# Substitutions in a nanobody against a Streptomyces DUF1876 protein

How do you bind a surface that puts carboxylates right beside greasy side chains? This site on a DUF1876 domain-containing protein from Streptomyces pairs an aspartate-rich helix with strands bearing leucines and small polar residues. Burying either kind of surface strips away water, and the binder has to offer suitable partners in exchange.

Target sequence: MEAKQWTVQIYLTEDGDETHARAVLSTRDTSTLTGRGTARRNPVDRPVPEIGDELAAGRALEDLAVRLHDVATDDIIQLAGPART

Starting nanobody (VHH) sequence: QVQLQESGGGLVQPGGSLRLSCAASGLDVSKTKHSWYRQAPGKERELVATTGLLGGRTQYADSVKGRFTISRDNAKNTVSLQMNSLKPEDTAVYYCNLRDYTSPGREDYWGQGTQVTVSS

The predicted pose of the binder on its target:
């Protein structure tokens, strides 16, 4: 059995009332895939910076998952080959 | 602006070798799926070689398997196609394709192509 390891690092930045997150998946051969998420302070909510971090990070991870699925789907389609259409 | 520039094409005798390069600017090749396509006169464009972004399998068209090798150089931000044991039927315009996953959806980028002619 061969084990593989990927890493995901989450980077957070704050810009006014917005928190931006990048979830960066990396492989050993230095290929990367990035998901992004944003959280903006709702006018009716109290400003709580930690909640913005959690929402932005969660959204970044959801976006990364979607993009990872797209990569996998493309790899499946390439196996079928363009000559079949 | 994303720009892809293919190079390394030319005229070569049967049995010879060529190395095609695709230099990218405005786009990081370590974040893309890489493919080479070719189009011969009167034929549809066909996939020659492809490799997945995250360690997906490298695949070659049956007609080039064992003769062609796709590779990536992250430091030079280039993708290459080594073509060995060239045959007249390999004569075509070769196109580099990079697929980017950092924008919403999928973004395909294409070079303008480089001519490879295998003739005695």
């Amino acid at each position: 059995m061969e084990a593989k390891q990927w890493t995901v690092q989450i980077y957070l930045t704050e810009d006014g009332d917005e928190t931006h997150a990048r979830a960066v998946l990396s492989t050993r051969d230095t290929s990367t895939l990035t998901g992004r998420g944003t959280a903006r302070r709702n006018p009716v909510d109290r400003p709580v910076p930690e909640i913005g971090d959690e929402l932005a990070a969660g959204r970044a991870l959801e976006d990364l998952a979607v993009r990872l699925h797209d990569v996998a789907t493309d790899d499946i389609i390439q196996l079928a080959g363009p000559a079949r259409t | 602006q994303v720009q892809l520039q293919e190079s390394g094409g030319g005229l070569v005798q049967p049995g010879g070798s060529l190395r095609l390069s695709c230099a990218a600017s405005g786009l990081d090749v370590s974040k893309t799926k890489h493919s080479w396509y070719r189009q011969a006169p009167g034929k549809e464009r066909e996939l020659v070689a492809t490799t997945g972004l995250l360690g997906g399998r490298t695949q070659y068209a049956d007609s080039v398997k064992g003769r062609f090798t796709i590779s990536r150089d992250n430091a030079k931000n280039t993708v290459s196609l080594q073509m060995n044991s060239l045959k007249p039927e390999d004569t075509a315009v070769y196109y580099c394709n990079l697929r980017d996953y950092t924008s919403p959806g999928r973004e395909d980028y294409w070079g303008q192509g480089t001519q490879v002619t295998v003739s005695s």

All structures and binding effects here are computed, and none has been measured. Numbering is sequential along each chain rather than by an antibody scheme, and every substitution is in the binder.

In the starting model, the binder's Leu53 and Leu54 in CDR2 cover nonpolar surface, while Lys33 in CDR1 and Arg99, Tyr101 and Arg106 in CDR3 face the acidic helix. Framework residues Arg72 and Asn74 hydrogen-bond to the target's Asp29 to Ser31 stretch.

## p.Asp100Ser

Summary for p.Asp100Ser: a predicted improvement. Neither side chain at this CDR3 position keeps a contact with the target. Nearby, the binder's Ser103 gains a hydrogen bond to target Asp63, and its Tyr101 loses a backbone hydrogen bond to target Arg67. My inference is that removing a negative charge eases the approach to an acidic helix, or lets the loop settle differently. This becomes the running best.

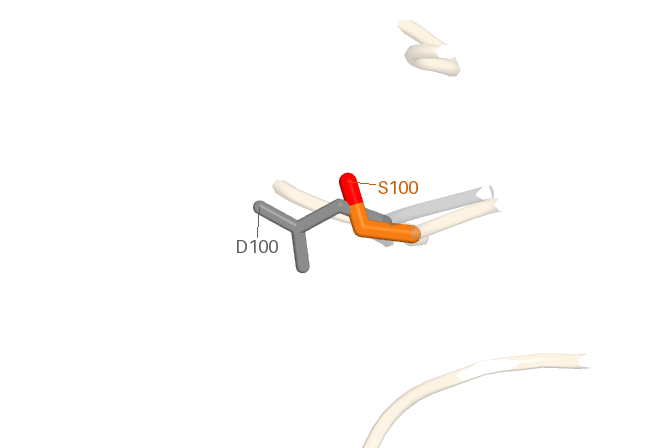
Close-up of p.Asp100Ser with the old side chain gray and the new one orange; target residues would be blue, but none is near enough to draw. Throughout, dashed lines are the polar contacts of just the one model drawn; the description keeps to bonds found in a majority of the models.

## p.Pro104Ser + p.Glu107Tyr

I'd call this pair neutral for predicted binding. Both CDR3 positions stay clear of the target. The binder's Lys33 trades a hydrogen bond to the backbone of target Asp74 for a salt bridge with its side chain, and binder Ser103 lets go of target Asp63. Evidently, removing an acid does not always help. Neither substitution is kept.

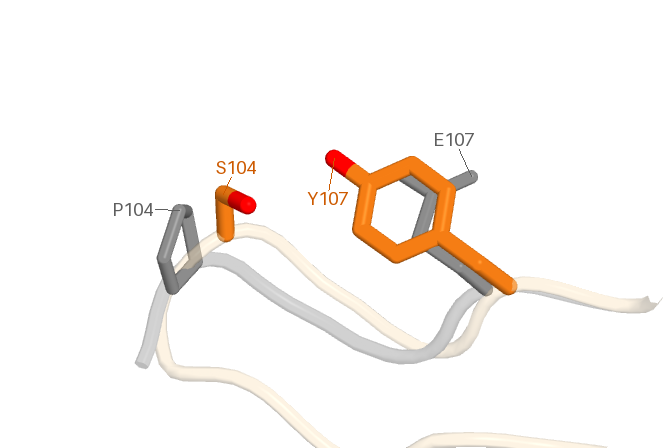
Close-up of p.Pro104Ser + p.Glu107Tyr, with no target residue near enough to draw.

## p.Thr50Tyr + p.Leu53Asn

Status of this pair: predicted affinity sharply diminished versus the running best. No reliable binding arrangement emerges. In CDR2, Thr50 only grazes target Gln78, but Leu53 nestles against target Leu33 and Val71 while its backbone hydrogen-bonds to target Ser31. A polar amide is probably a poor fit there, though the bulky tyrosine could also be responsible. Both are dropped.

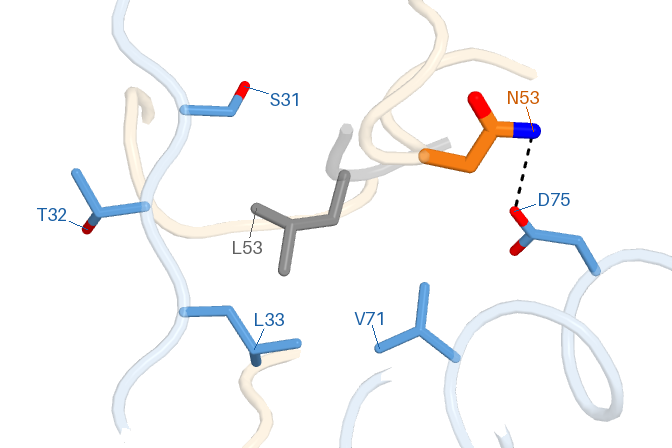
Close-up of p.Leu53Asn with target Ser31, Thr32, Leu33, Val71 and Asp75.

## p.Lys31Ser + p.Lys33Asp + p.Leu53Pro

With these substitutions, affinity for the target will probably fall steeply. The model cannot place the binder convincingly. Its Lys31 merely brushes target Thr32, whereas its Lys33 forms a salt bridge with target Asp75 and hydrogen-bonds to Gln78 and the Asp74 backbone. Aspartate would put like charges together, and proline at 53 restricts a backbone that bonds to the target. Either could explain the loss, and nothing is kept.

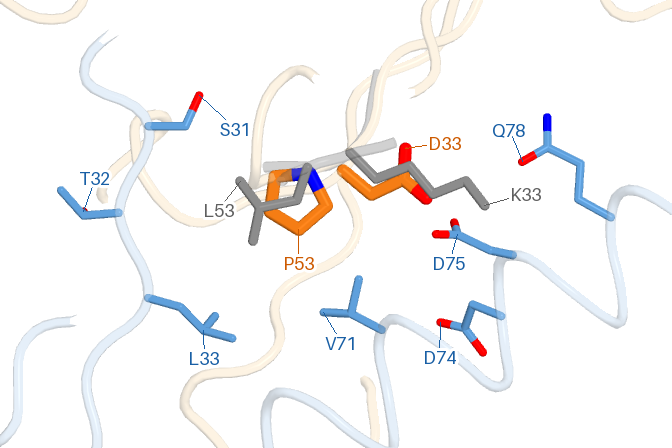
Close-up of p.Leu53Pro and p.Lys33Asp with target Ser31, Thr32, Leu33, Val71, Asp74, Asp75 and Gln78.

## p.Lys31Tyr + p.Arg99Tyr + p.Tyr101Arg

Carrying these three, the nanobody is probably a far weaker binder than the running best. Its position on the target becomes uncertain. Beyond the peripheral Lys31, it gives up Arg99's salt bridge to target Asp74 and the Tyr101 ring, which lies across target Asp70, Val71 and Asp74. CDR3's net charge is unchanged, suggesting that placement matters as well as charge. The set is discarded.

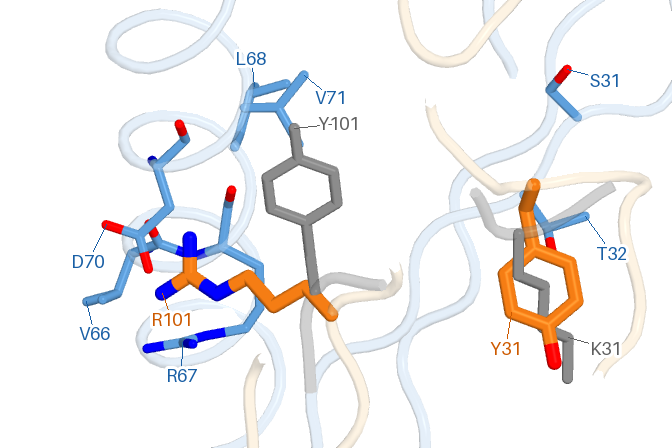
Close-up of p.Tyr101Arg and p.Lys31Tyr, laid onto the earlier design's pose, with target Ser31, Thr32, Val66, Arg67, Leu68, Asp70 and Val71.

## p.Leu53Ile + p.Ser103Asn

Summary for this pair: a large predicted setback. No trustworthy complex forms, although both substitutions look mild. Isoleucine branches closer to the backbone than leucine and may fit badly against target Leu33 and Val71. Asparagine replaces the serine that hydrogen-bonds to target Asp63. I can't separate the two effects, and neither substitution stays.

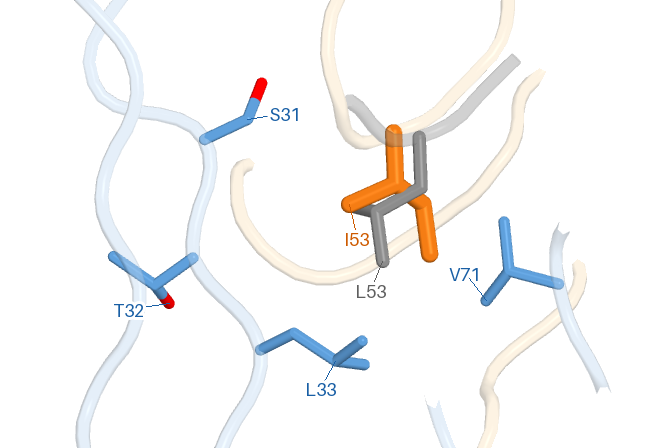
Close-up of p.Leu53Ile with target Ser31, Thr32, Leu33 and Val71.

## p.Lys33Arg + p.Arg99Asn + p.Ser103Val

I'd call this combination a heavy loser for predicted binding. The model finds no dependable docking arrangement. Position 33 keeps its charge, but Asn99 cannot replace the salt bridge to target Asp74, and Val103 has no hydroxyl for target Asp63. Those missing polar groups are plausible causes. The running best stands.

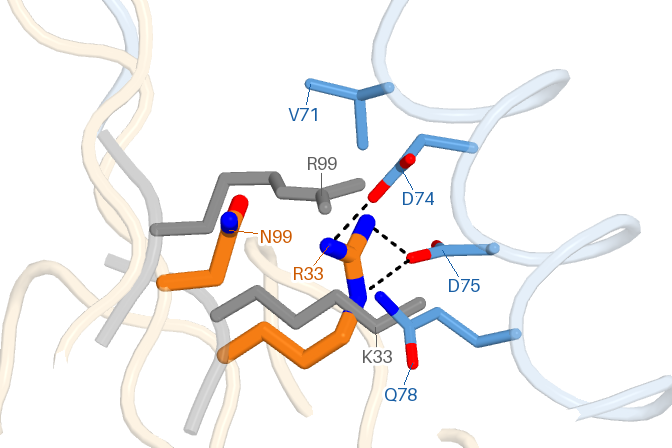
Close-up of p.Lys33Arg and p.Arg99Asn with target Val71, Asp74, Asp75 and Gln78.

## p.Leu54His + p.Arg106Asn

Status of this pair: predicted affinity greatly reduced, with no well-defined complex. The binder's Leu54 sits among target Trp6, Leu25, Thr27 and Leu33, where a polar imidazole seems ill suited. Its Arg106 forms salt bridges with target Asp70 and Asp74, which a short, neutral amide cannot do. Both sides of the interface change at once, so blame is unresolved. The pair is dropped.

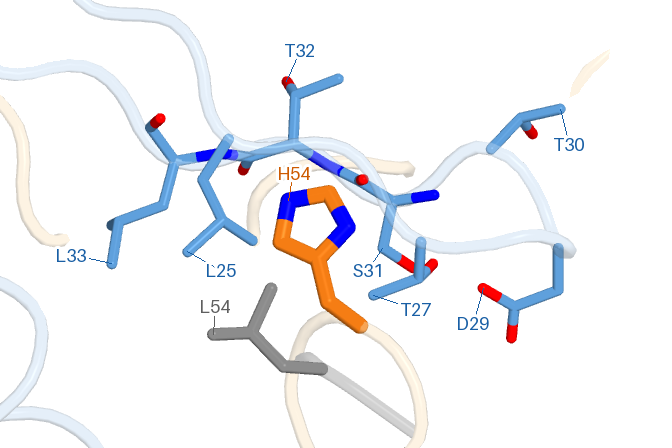
Close-up of p.Leu54His, laid onto the earlier design's pose, with target Leu25, Thr27, Asp29, Thr30, Ser31, Thr32 and Leu33.

## p.Arg57Phe

With p.Arg57Phe, affinity will probably stay put. This CDR2 arginine has no lasting target contact, while the phenylalanine rests against target Asp75 and Leu79. Meanwhile, binder Lys33 switches to a salt bridge with target Asp74, and binder Ser103 and Arg106 lose hydrogen bonds to target Asp63 and the Asp70 backbone, respectively. Gains and losses may cancel. The substitution is not adopted here.

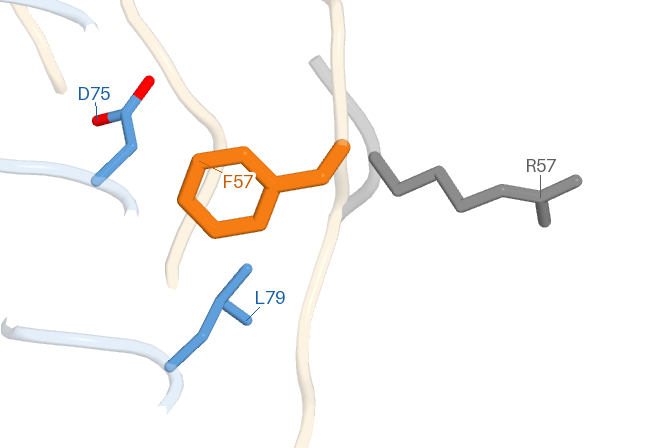
Close-up of p.Arg57Phe with target Asp75 and Leu79.

## p.Ser30Gly + p.Leu54Phe + p.Arg99Phe

Carrying this set, the nanobody probably binds much more weakly than the running best. It has no convincing placement. Its Ser30 pairs backbone to backbone with target Thr32, and glycine could loosen that stretch. Phe54 may be too large for the leucine's niche, and Phe99 has no charge to offer target Asp74. None is carried forward.

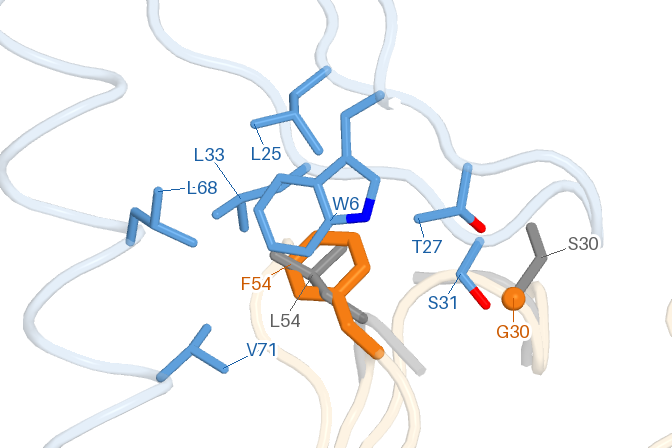
Close-up of p.Leu54Phe and p.Ser30Gly with target Trp6, Leu25, Thr27, Ser31, Leu33, Leu68 and Val71.

## p.Pro104Ser

Summary for p.Pro104Ser alone: a neutral change in predicted binding. Neither residue engages the target, and the shifts at binder Lys33 and Ser103 match those seen with p.Pro104Ser + p.Glu107Tyr. The proline appears dispensable, but the running best is unchanged.

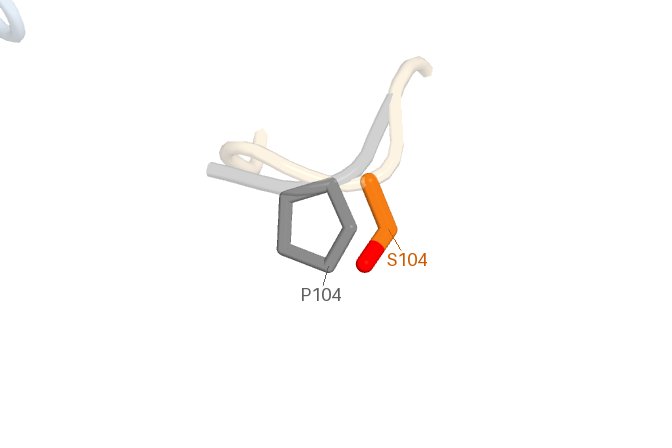
Close-up of p.Pro104Ser, with no target residue near enough to draw.

## p.Lys33Thr

I'd call p.Lys33Thr a loser for predicted binding. The lysine's salt bridge to target Asp75 disappears, along with its hydrogen bonds to target Gln78 and the Asp74 backbone, and threonine replaces none of them. As a lone substitution, this is good evidence that position 33 benefits from reach, positive charge or both. It is not kept.

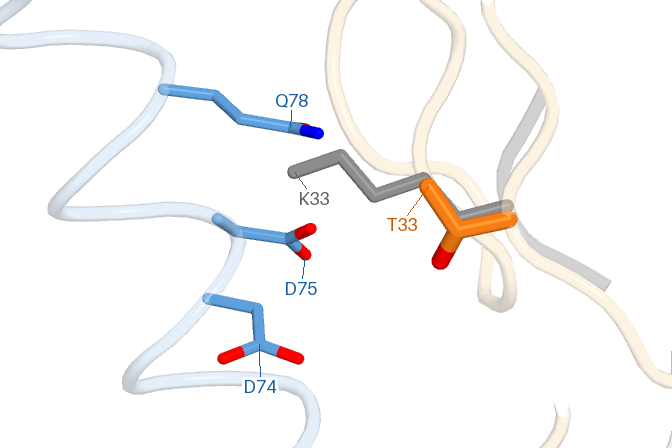
Close-up of p.Lys33Thr with target Asp74, Asp75 and Gln78.

## p.Gly52Lys + p.Leu53Asn + p.Thr102Val

Status of this trio: predicted affinity far below the running best. The binding arrangement is unresolved. Binder Gly52 just skims target Asp75, so lysine might find a charge partner but lack room. Asn53 again gives up the leucine's nonpolar contacts. Binder Thr102 bonds to target Arg67 through backbone, which valine could in principle preserve. All three are dropped.

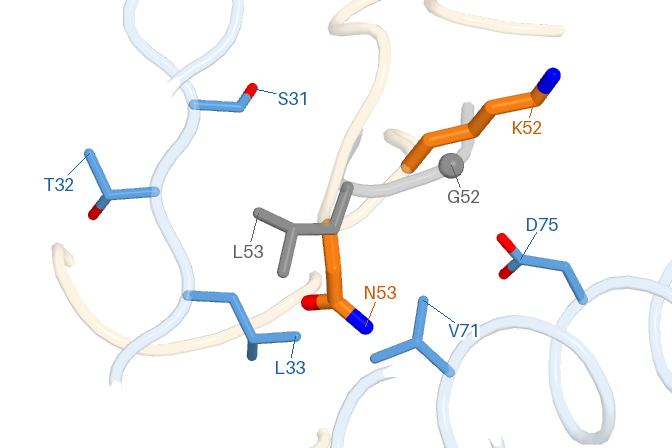
Close-up of p.Leu53Asn and p.Gly52Lys with target Ser31, Thr32, Leu33, Val71 and Asp75.

## p.Leu53Thr + p.Leu54Arg + p.Arg99Lys

With these three, expect affinity to drop sharply. No credible complex is modelled. Both CDR2 leucines turn polar, and arginine would bring a charge into the niche beside target Trp6 and Leu33. Lys99 could still pair with target Asp74, but its own effect is hidden by the others. Nothing is retained.

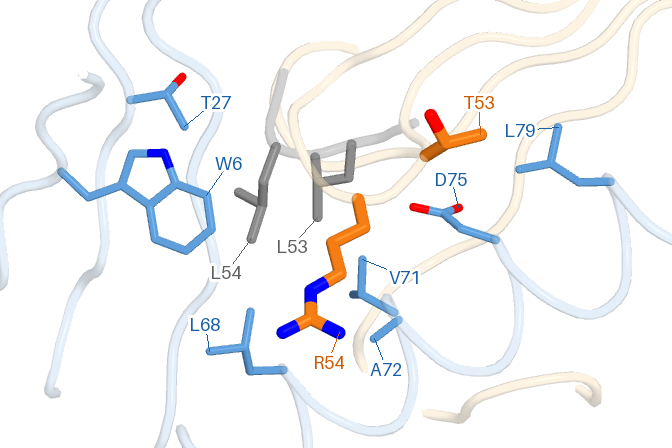
Close-up of p.Leu54Arg and p.Leu53Thr, laid onto the earlier design's pose, with target Trp6, Thr27, Leu68, Val71, Ala72, Asp75 and Leu79.

## p.Lys33Arg + p.Pro104Ser

Carrying this pair, the nanobody is probably a stronger binder than the running best. Arg33 keeps the salt bridge to target Asp75 and lies against target Asp74, in place of the lysine's hydrogen bonds. Binder Leu53 also settles against target Ser31, while Ser104 stays out of contact.

Since p.Pro104Ser alone is neutral, the arginine likely supplies the gain, perhaps because its broad guanidinium suits neighbouring carboxylates. That also points to its companions as the trouble in its earlier design. This becomes the running best.

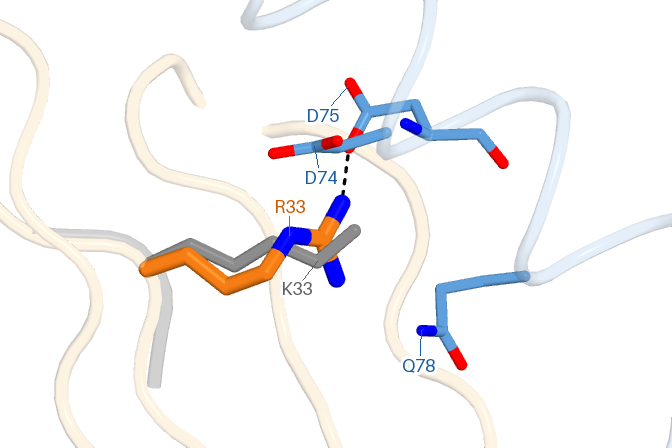
Close-up of p.Lys33Arg with target Asp74, Asp75 and Gln78.

## p.His34Lys + p.Thr50Ile + p.Arg57Phe

Summary for this trio: a predicted improvement. Position 34, at the end of CDR1, touches the target with neither side chain. Ile50 leans on target Gln78, as the threonine does in the running best. Arg57 there reaches only target Leu79, whereas Phe57 covers Asp75, Gln78 and Leu79.

Elsewhere, binder Gln59 gains a hydrogen bond to target Gln78, binder Arg33 moves its salt bridge from target Asp75 to Asp74, and binder Leu53 eases away from target Ser31 while keeping its backbone bond. Better nonpolar coverage of the helix is a plausible explanation, but p.Arg57Phe alone is neutral in the earlier background, so no single substitution gets the credit. All three join the running best.

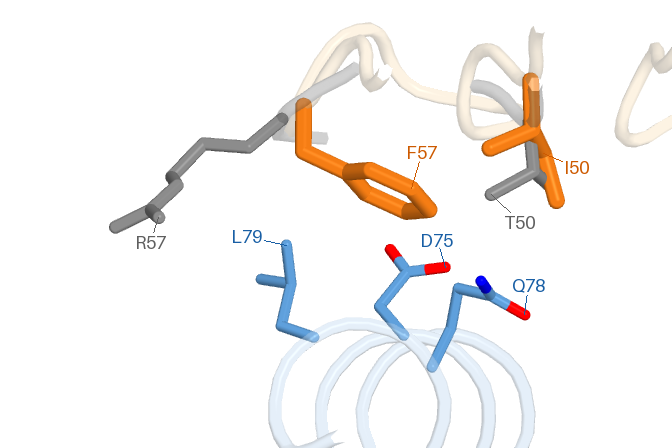
Close-up of p.Arg57Phe and p.Thr50Ile with target Asp75, Gln78 and Leu79.

## p.Arg33Lys + p.Phe57Tyr + p.Arg99Phe

I'd call this set a big loser for predicted binding. Tyr57 keeps the ring's contacts and adds a hydrogen bond to target Asp75, but Lys33 and Phe99 only graze target Asp74, where both arginines form salt bridges. Binder Leu54 replaces Leu53 against target Val71, among other small shifts. The lost charge pairs probably outweigh the new hydrogen bond. The set is discarded.

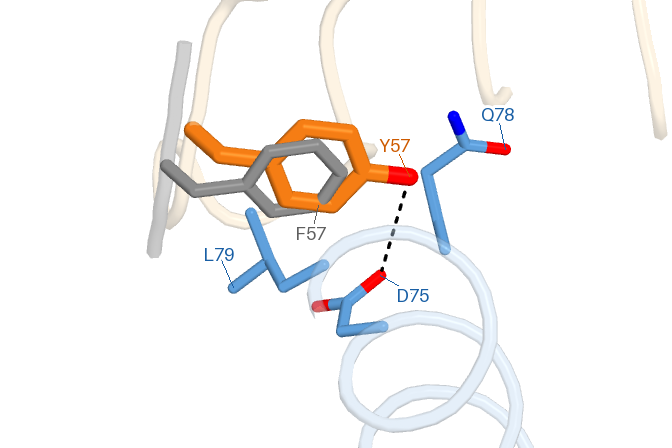
Close-up of p.Phe57Tyr with target Asp75, Gln78 and Leu79.

## The best design

The overall best carries p.Lys33Arg + p.His34Lys + p.Thr50Ile + p.Arg57Phe + p.Asp100Ser + p.Pro104Ser. It is predicted to bind far better than the start, with moderate confidence in the modelled interface.

Final sequence: QVQLQESGGGLVQPGGSLRLSCAASGLDVSKTRKSWYRQAPGKERELVAITGLLGGFTQYADSVKGRFTISRDNAKNTVSLQMNSLKPEDTAVYYCNLRSYTSSGREDYWGQGTQVTVSS

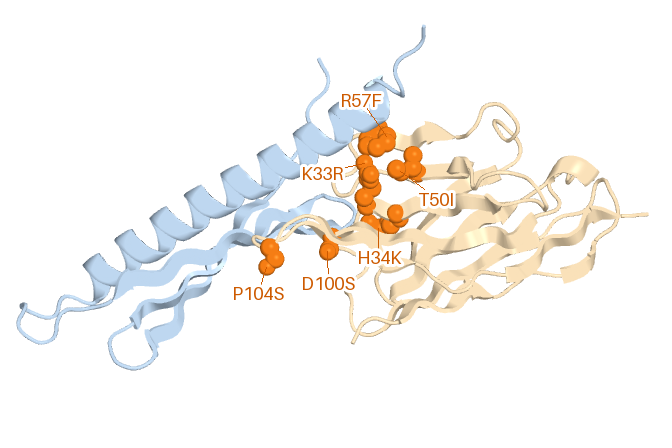
The whole final complex, with the target pale blue, the binder pale orange and side chains that differ from the start as orange spheres.

## What this target wants

The predictions favor long, positively charged side chains facing the acidic helix. Binder Arg33, Arg99 and Arg106 converge on target Asp74, with Arg106 also reaching Asp70 and binder Tyr101 lying over target Val71 and Asp74. Serine is preferred to aspartate at binder position 100, while position 104 accepts proline or serine.

On the nonpolar side, they favor leucine at binder positions 53 and 54, against target Val71, Trp6 and Thr27. Ile50 and Phe57, introduced together with Lys34, suit the helix around target Gln78 and Leu79. Binder Ser30, Arg72 and Asn74 maintain hydrogen bonds to the target's Asp29 to Thr32 stretch, though the framework pair is never varied.

The predictions argue against a short or acidic residue at binder position 33, and against replacing Leu53, Leu54 or Arg99. Every design that alters one of those three is predicted to bind far worse, even with similar side chains. Each also carries other substitutions, so that warning is consistent but not established position by position.